# Mutating a minibinder against a YhcH/YjgK/YiaL family protein

Target, a Bacteroidales YhcH/YjgK/YiaL family protein (possibly one domain of it): MILDSLKNAEAYYKLHPLFKKAFEYLKSVDFANAETGKTEIEGKELFLMVSDSDMKTEENAKMEVHNKYIDIQLPISKPETYGWKTRAELKEERDAFNEEKDIQFFFDKGTTLVTAVPGDFTVFFPEDGHAPCIGEGKIRKVVVKIKL

Starting binder, 74 residues: GPPSALGDSPEDRAARKAQMARYKQRKAEVAAKHGLSTEDPLMKEVVVEQEEANPPTDDDVFDAVDAELRRLLQ

In silico complex, binder last:
């Protein structure tokens, strides 16, 4: 996983052909004032979701993984805490992997908590189990999907 | 290993096992209420949709699944 400031995004552009395009788009939009919903930047290869979400306690946060997509996640309105656990150690499945949604949820709790603030981003690869949206109240956040 | 809020104590494992049991119970109850098996494609799709909407608790997930199945089937 990666946690860094958007100011340092260029350090990561070589990790995937679409990272530069994704981060340039992310820097160009005022997400605090954007409409919620899905935006396709490059069809199914690169898209994002702007959401206003109810945050969860650590106990109620759900561990998830993806196979086909990399996540770039940005808290917009306030800090977001994530549980993290390496995928190879996830054991307690909620449901089978869903191919159409590219997701599987787990009952496992993270072995590490990380907190990103507005202006930061996280990157979660298929090897990264992550439990997002930990905190209190509501959060505006962005999730970017980049196809592998 | 070191203690944490995300620890793996016997109490933490027991709580997780109880959460798993409750999840399975609520899923089976909602499926049966609508005449579905838990393996029905509609049930699976609606469960994943409500989990992705990320409600605060698992009970909230299944309340939302129940409401959506009512809308779709009635």

The site combines the target's hydrophobic F105 and F107 with charged loop residues, including K56, K62, E92, R94, D95 and K101. The binder meets it mainly through helices 1 and 2 and the loop that follows.

All structures and binding effects here are computed, not measured. Mutations are always in the binder, and each mutant is compared with the incumbent, the best design so far.

## 1. A5L + L6M + E51D

Loop residue A5 grazes target E58, and L6 rests against target L113. In helix 2, E51 contacts target K62 and F105, with a backbone hydrogen bond to K62, and lies near the like-charged target D95. What is the net effect on binding?

Prediction: A large loss. The mutant has no reliable placement on the target, and no single mutation can be blamed. The starting design remains the incumbent.

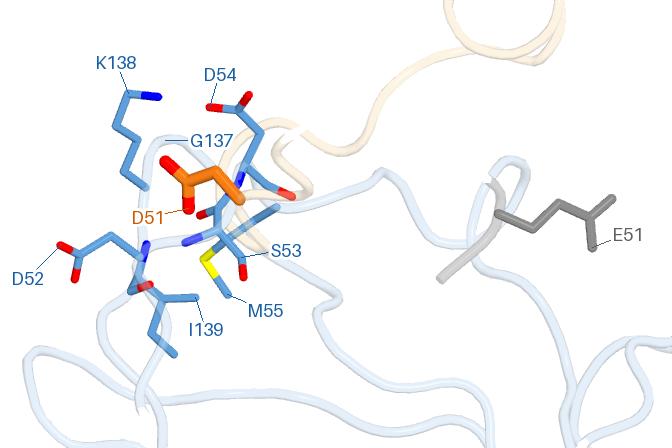
E51D overlaid on the incumbent's pose, with the old side chain gray, the new one orange, and target residues including D52, D54 and K138 blue. Only one of the repeated predictions is pictured each time, with dashes for its possible hydrogen bonds; the text goes by what most predictions agree on, which may be fewer bonds.

## 2. A5S + Y23R

A5 makes only its glancing contact. Y23, in helix 1, lies against target R94, D95 and F107 and hydrogen-bonds to D95. How does this mutant compare with the incumbent?

Prediction: It binds far worse, with no dependable pose. Y23 has more contacts to lose, but the pair leaves the cause open.

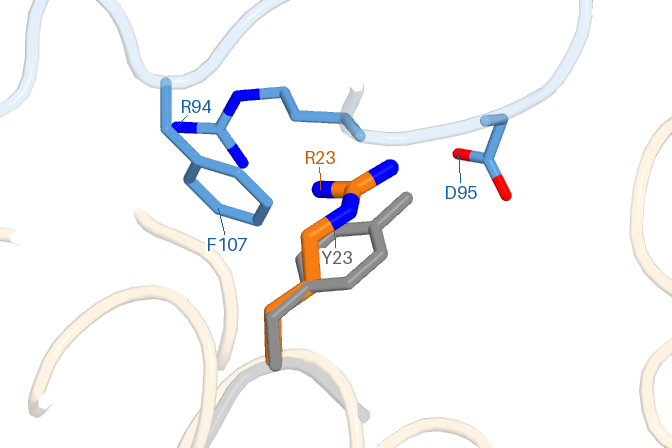
Y23R overlaid on the incumbent's pose, with target R94, D95 and F107.

## 3. A5P + R16K + E51K

Alongside A5 and E51, this changes R16 in helix 1, which touches target F107 and forms a salt bridge with target E92. Is it worth making?

Prediction: Probably not; binding falls sharply and the pose is uncertain. Lysine at 51 might be repelled by target K62, though that effect is not isolated.

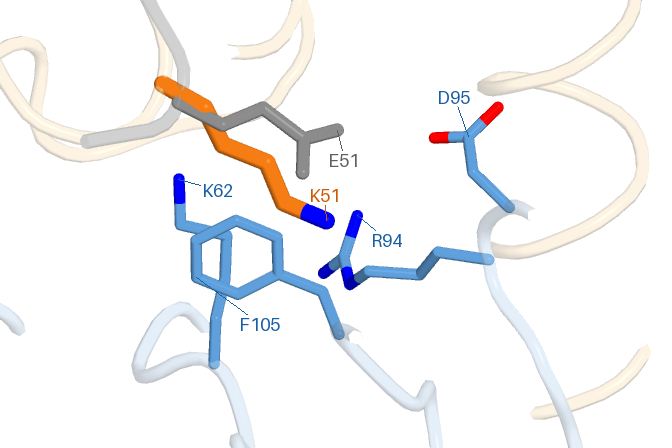
E51K overlaid on the incumbent's pose, with target K62, R94, D95 and F105.

## 4. E51N

A shorter, neutral amide replaces the glutamate beside target K62, F105 and D95. Would binding suffer?

Prediction: Yes, badly. No convincing complex emerges. Asparagine can make the same backbone hydrogen bond, so the contacts do not readily explain why it fares poorly in this background.

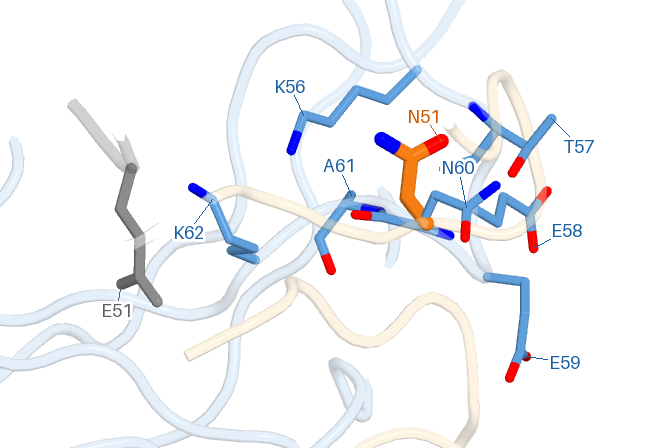
E51N overlaid on the incumbent's pose, with target residues K56 through K62.

## 5. E52M + P56K

E52, in helix 2, forms a salt bridge with target K101. Loop residue P56 brushes target D54, K56 and N60. What happens to binding overall?

Prediction: A large loss, with no trustworthy pose. A new lysine near target K56 may be unfavorable, but the two mutations cannot be separated here.

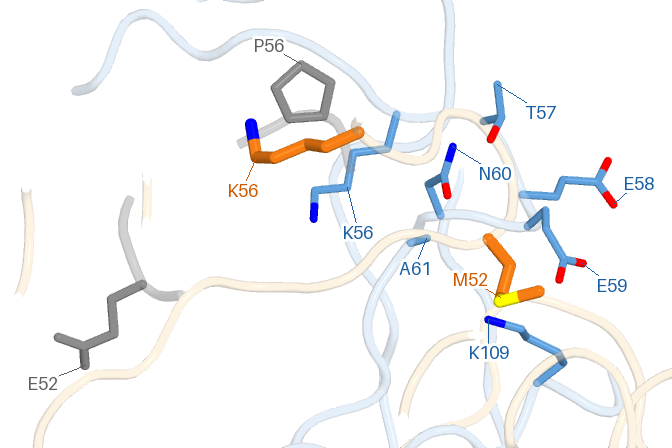
E52M + P56K overlaid on the incumbent's pose, with target K56, E58, N60 and K109 among those drawn.

## 6. R16G + E52K

R16 pairs with target E92, and E52 with target K101. How does the mutant measure up?

Prediction: It binds far worse and has no settled position. Both salt bridges become impossible, and glycine may also loosen helix 1.

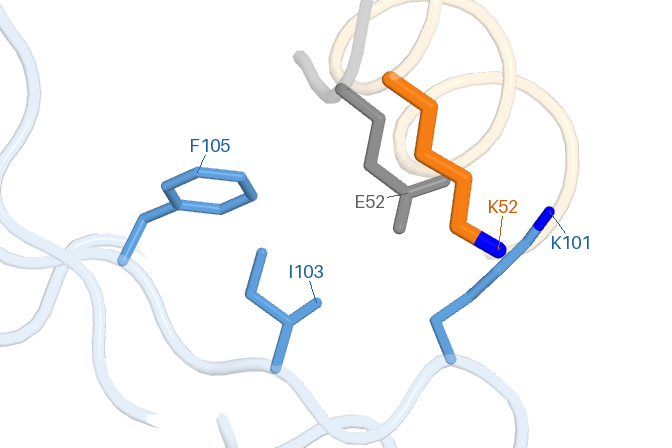
E52K overlaid on the incumbent's pose, with target K101, I103 and F105.

## 7. Q19D + Y23M + V48L

Q19 and Y23, in helix 1, both lean on target F107. V48, in helix 2, contacts target N98 and K101. Is this combination worthwhile?

Prediction: Probably not; binding drops steeply, leaving no credible pose. Disturbing the cover over target F107 is one possible cause.

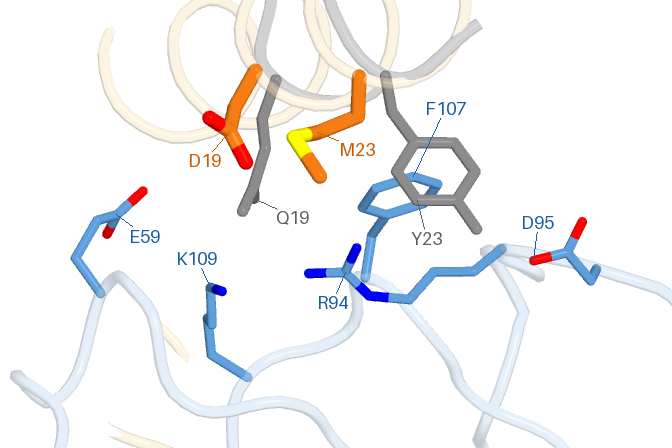
Q19D + Y23M overlaid on the incumbent's pose, with target R94, D95 and F107 among those drawn.

## 8. V48L

Only the valine against target N98 and K101 changes. Does binding suffer?

Prediction: No, it holds about steady. The longer leucine keeps those contacts and reaches target F105. Binder N54 gains a backbone hydrogen bond to target K56, while binder E45 loses its salt bridge to target K101, so the changes may cancel. The incumbent stays, and mutant 7's loss now points toward its helix 1 mutations.

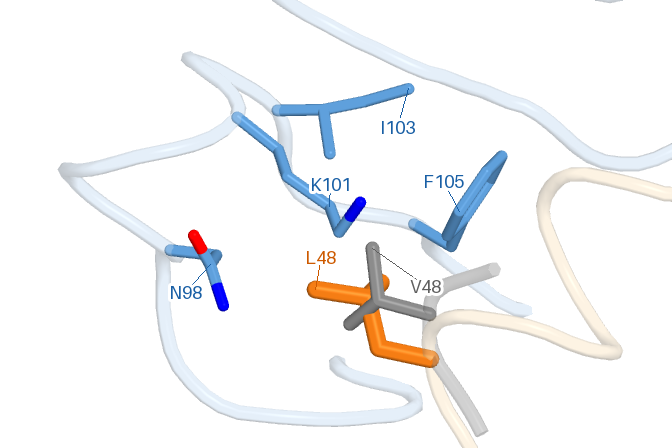
V48L with target N98, K101, I103 and F105.

## 9. M20F

M20, in helix 1, fits against target E92 and F107. What is the net effect of a phenylalanine here?

Prediction: A large loss of binding, without a reliable pose. A rigid ring may not fit where flexible methionine does.

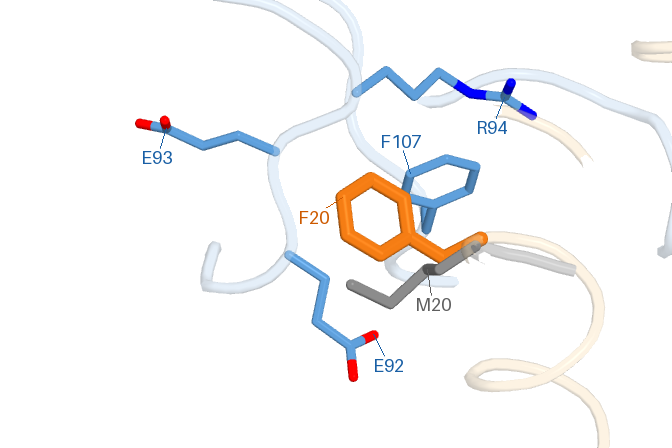
M20F overlaid on the incumbent's pose, with target E92, E93, R94 and F107.

## 10. E45Y

E45, in helix 2, forms a salt bridge with target K101. How does the tyrosine version compare?

Prediction: It binds far worse, and its placement is unresolved. Mutant 8 loses this bridge without net harm, so tyrosine's bulk may matter as well as the missing charge.

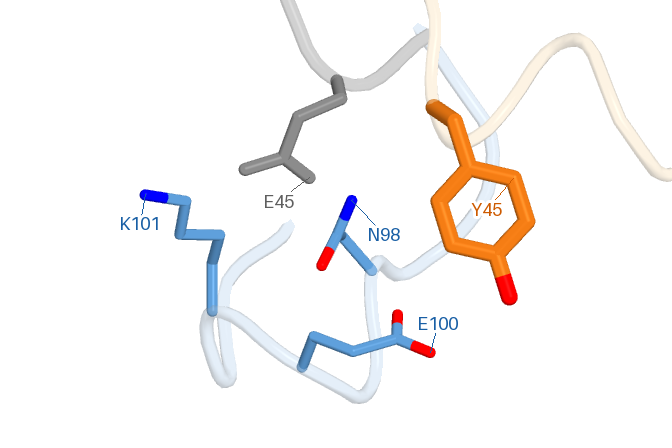
E45Y overlaid on the incumbent's pose, with target N98, E100 and K101.

## 11. Y23R

The tyrosine spanning target R94, D95 and F107 now changes alone. Is arginine worth having?

Prediction: Probably not; binding falls sharply, with no dependable pose. This mutation is enough to account for mutant 2. Arginine could pair with target D95, but it gives up the aromatic ring and brings positive charge near target R94.

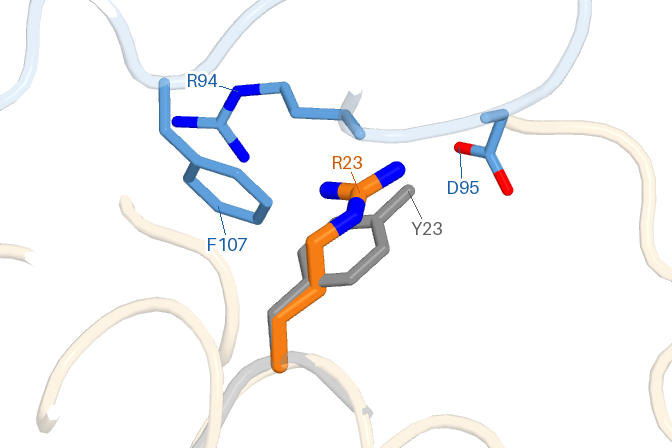
Y23R alone, overlaid on the incumbent's pose, with target R94, D95 and F107.

## 12. Y23R + K27L + P56L

Besides Y23 and the lightly engaged P56, this changes K27 in helix 1, which forms a salt bridge with target D95. Would binding be harmed?

Prediction: Yes, severely, and no convincing complex forms. Y23R does this unaided, so little is learned about the other mutations.

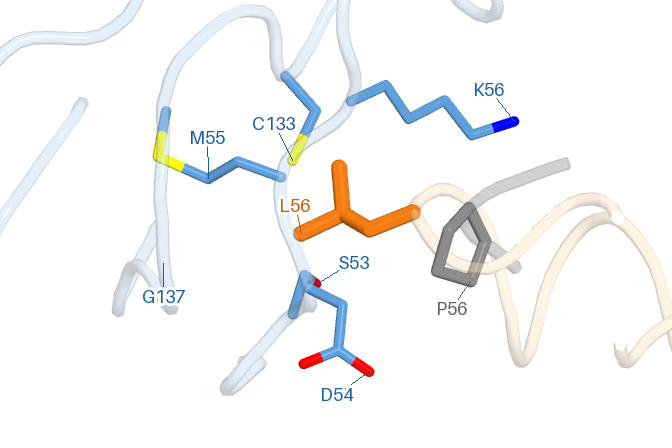
P56L overlaid on the incumbent's pose, with target D54, M55 and K56 among those drawn.

## 13. L6H + P56D

Both positions lie in loops: L6 against target L113, and P56 at the fringe of target D54, K56 and N60. What is the net effect?

Prediction: A gain in binding. H6 contacts and hydrogen-bonds to target E58. Binder D56 and N54 each gain a backbone hydrogen bond to target K56. Aspartate may suit that lysine's surroundings, although neither mutation is tested alone. Both carry forward in the new incumbent.

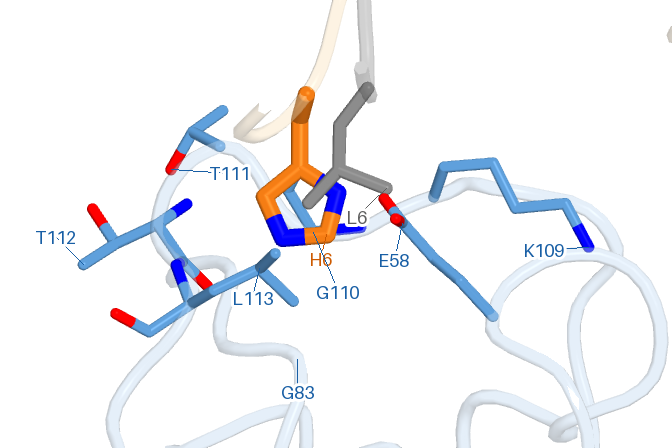
L6H with target E58, T111 and L113 among those drawn.

## 14. Q19W

Q19 sits against target F107. How does tryptophan compare?

Prediction: It binds far worse, with no trustworthy pose. An aromatic partner does not guarantee a fit; the large ring may crowd this part of helix 1.

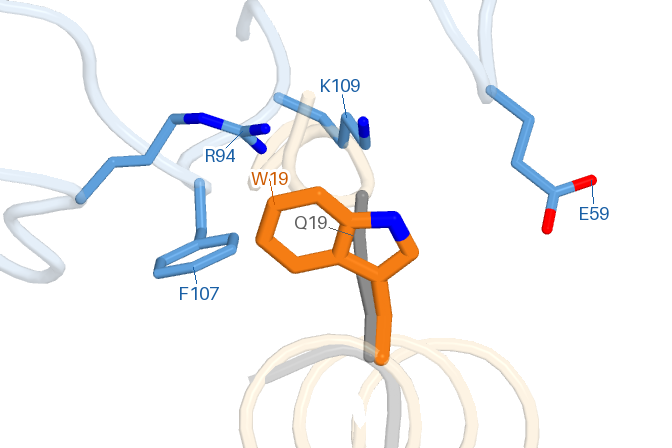
Q19W overlaid on the incumbent's pose, with target E59, R94, F107 and K109.

## 15. E52M

E52 lies along target K101 and pairs with its charge. Is methionine worth the swap?

Prediction: Probably, yes; binding improves. M52 still touches target K101 and reaches I103 and F105, while binder N54 loses a hydrogen bond to target K62. The hydrophobic contact apparently outweighs the salt bridge. Mutant 5's loss may therefore reflect P56K or the earlier background. E52M joins the incumbent.

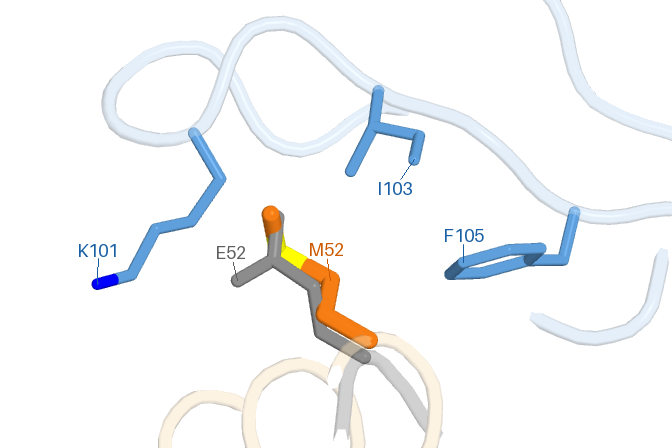
E52M with target K101, I103 and F105.

## 16. M20Q + V47I + D58E

M20 contacts target E92 and F107, and V47 in helix 2 skims target D95. Binder D58, in helix 3, forms a salt bridge with target R94. Would binding suffer?

Prediction: No, it stays about level. Q20 keeps the F107 contact and hydrogen-bonds to E92, I47 remains peripheral, and binder E58 preserves the bridge.

Elsewhere, binder H6 regains its hydrogen bond to target E58, R16 reaches target D108 and K109, and E51 moves away from target D95, but P55 loses its backbone bond to target K56. These similar-sized replacements seem tolerated together, and the incumbent is unchanged.

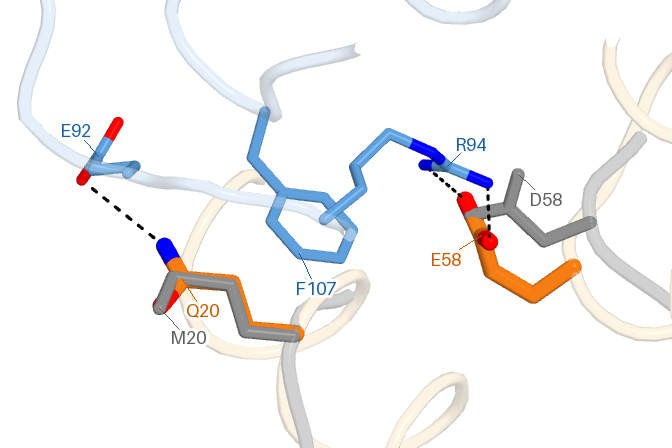
M20Q + D58E with target E92, R94 and F107.

## 17. H6G + V48L + E51N

In the incumbent, H6 only grazes target G110 and T111, and V48 touches target N98. E51 contacts target F105 and forms salt bridges with target K62 and R94, but lies near target D95. What is the net effect?

Prediction: A gain in binding, and all three mutations carry forward. G6 makes little contact, while L48 spreads across target N98, K101, I103 and F105. N51 keeps the K62 backbone bond and F105 contact, shedding both the salt bridges and the like-charge approach to D95. Binder N54 regains its bond to target K62, and M52 loses touch with target I103.

Broader packing may help, but credit cannot be assigned. On the starting design, V48L was neutral and E51N strongly unfavorable, so context evidently matters.

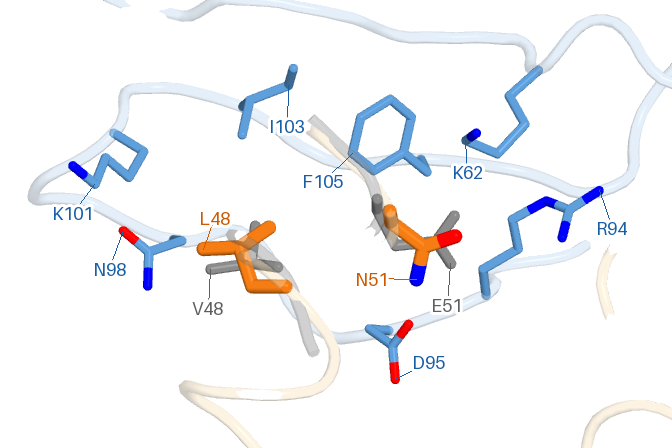
E51N + V48L with target K62, R94, D95, N98, K101, I103 and F105.

## The resulting design

Mutant 17 is the best overall: GPPSAGGDSPEDRAARKAQMARYKQRKAEVAAKHGLSTEDPLMKEVVLEQNMANPDTDDDVFDAVDAELRRLLQ

It differs from the start by L6G + V48L + E51N + E52M + P56D. It is predicted to bind far better, with a confidently modelled interface.

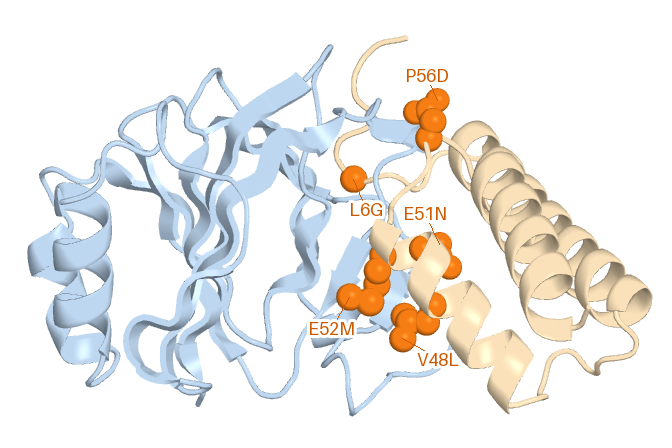
The final complex, with the target pale blue, the binder pale orange, and side chains that differ from the start as orange spheres.

## What this target wants

The predictions favor keeping helix 1 as it is. Binder R16, Q19, M20 and Y23 cover target F107, while R16 pairs with target E92, and Y23 and K27 engage target D95. Keep tyrosine at 23 and slender, flexible side chains at 19 and 20.

In helix 2, they favor leucine at 48 and methionine at 52 against target K101 and F105, with asparagine at 51 favored only alongside the other changes. Binder residues 54 to 56 hold target K56 through backbone hydrogen bonds, with aspartate the retained choice at 56. An acid at binder position 58 pairs with target R94, and position 6 appears to need no large side chain.

The predictions argue against bulky aromatics at 19, 20 and 45 and arginine at 23. Lysine at 51, 52 or 56 is also suspect beside the target's own lysines, though it appears only in combinations.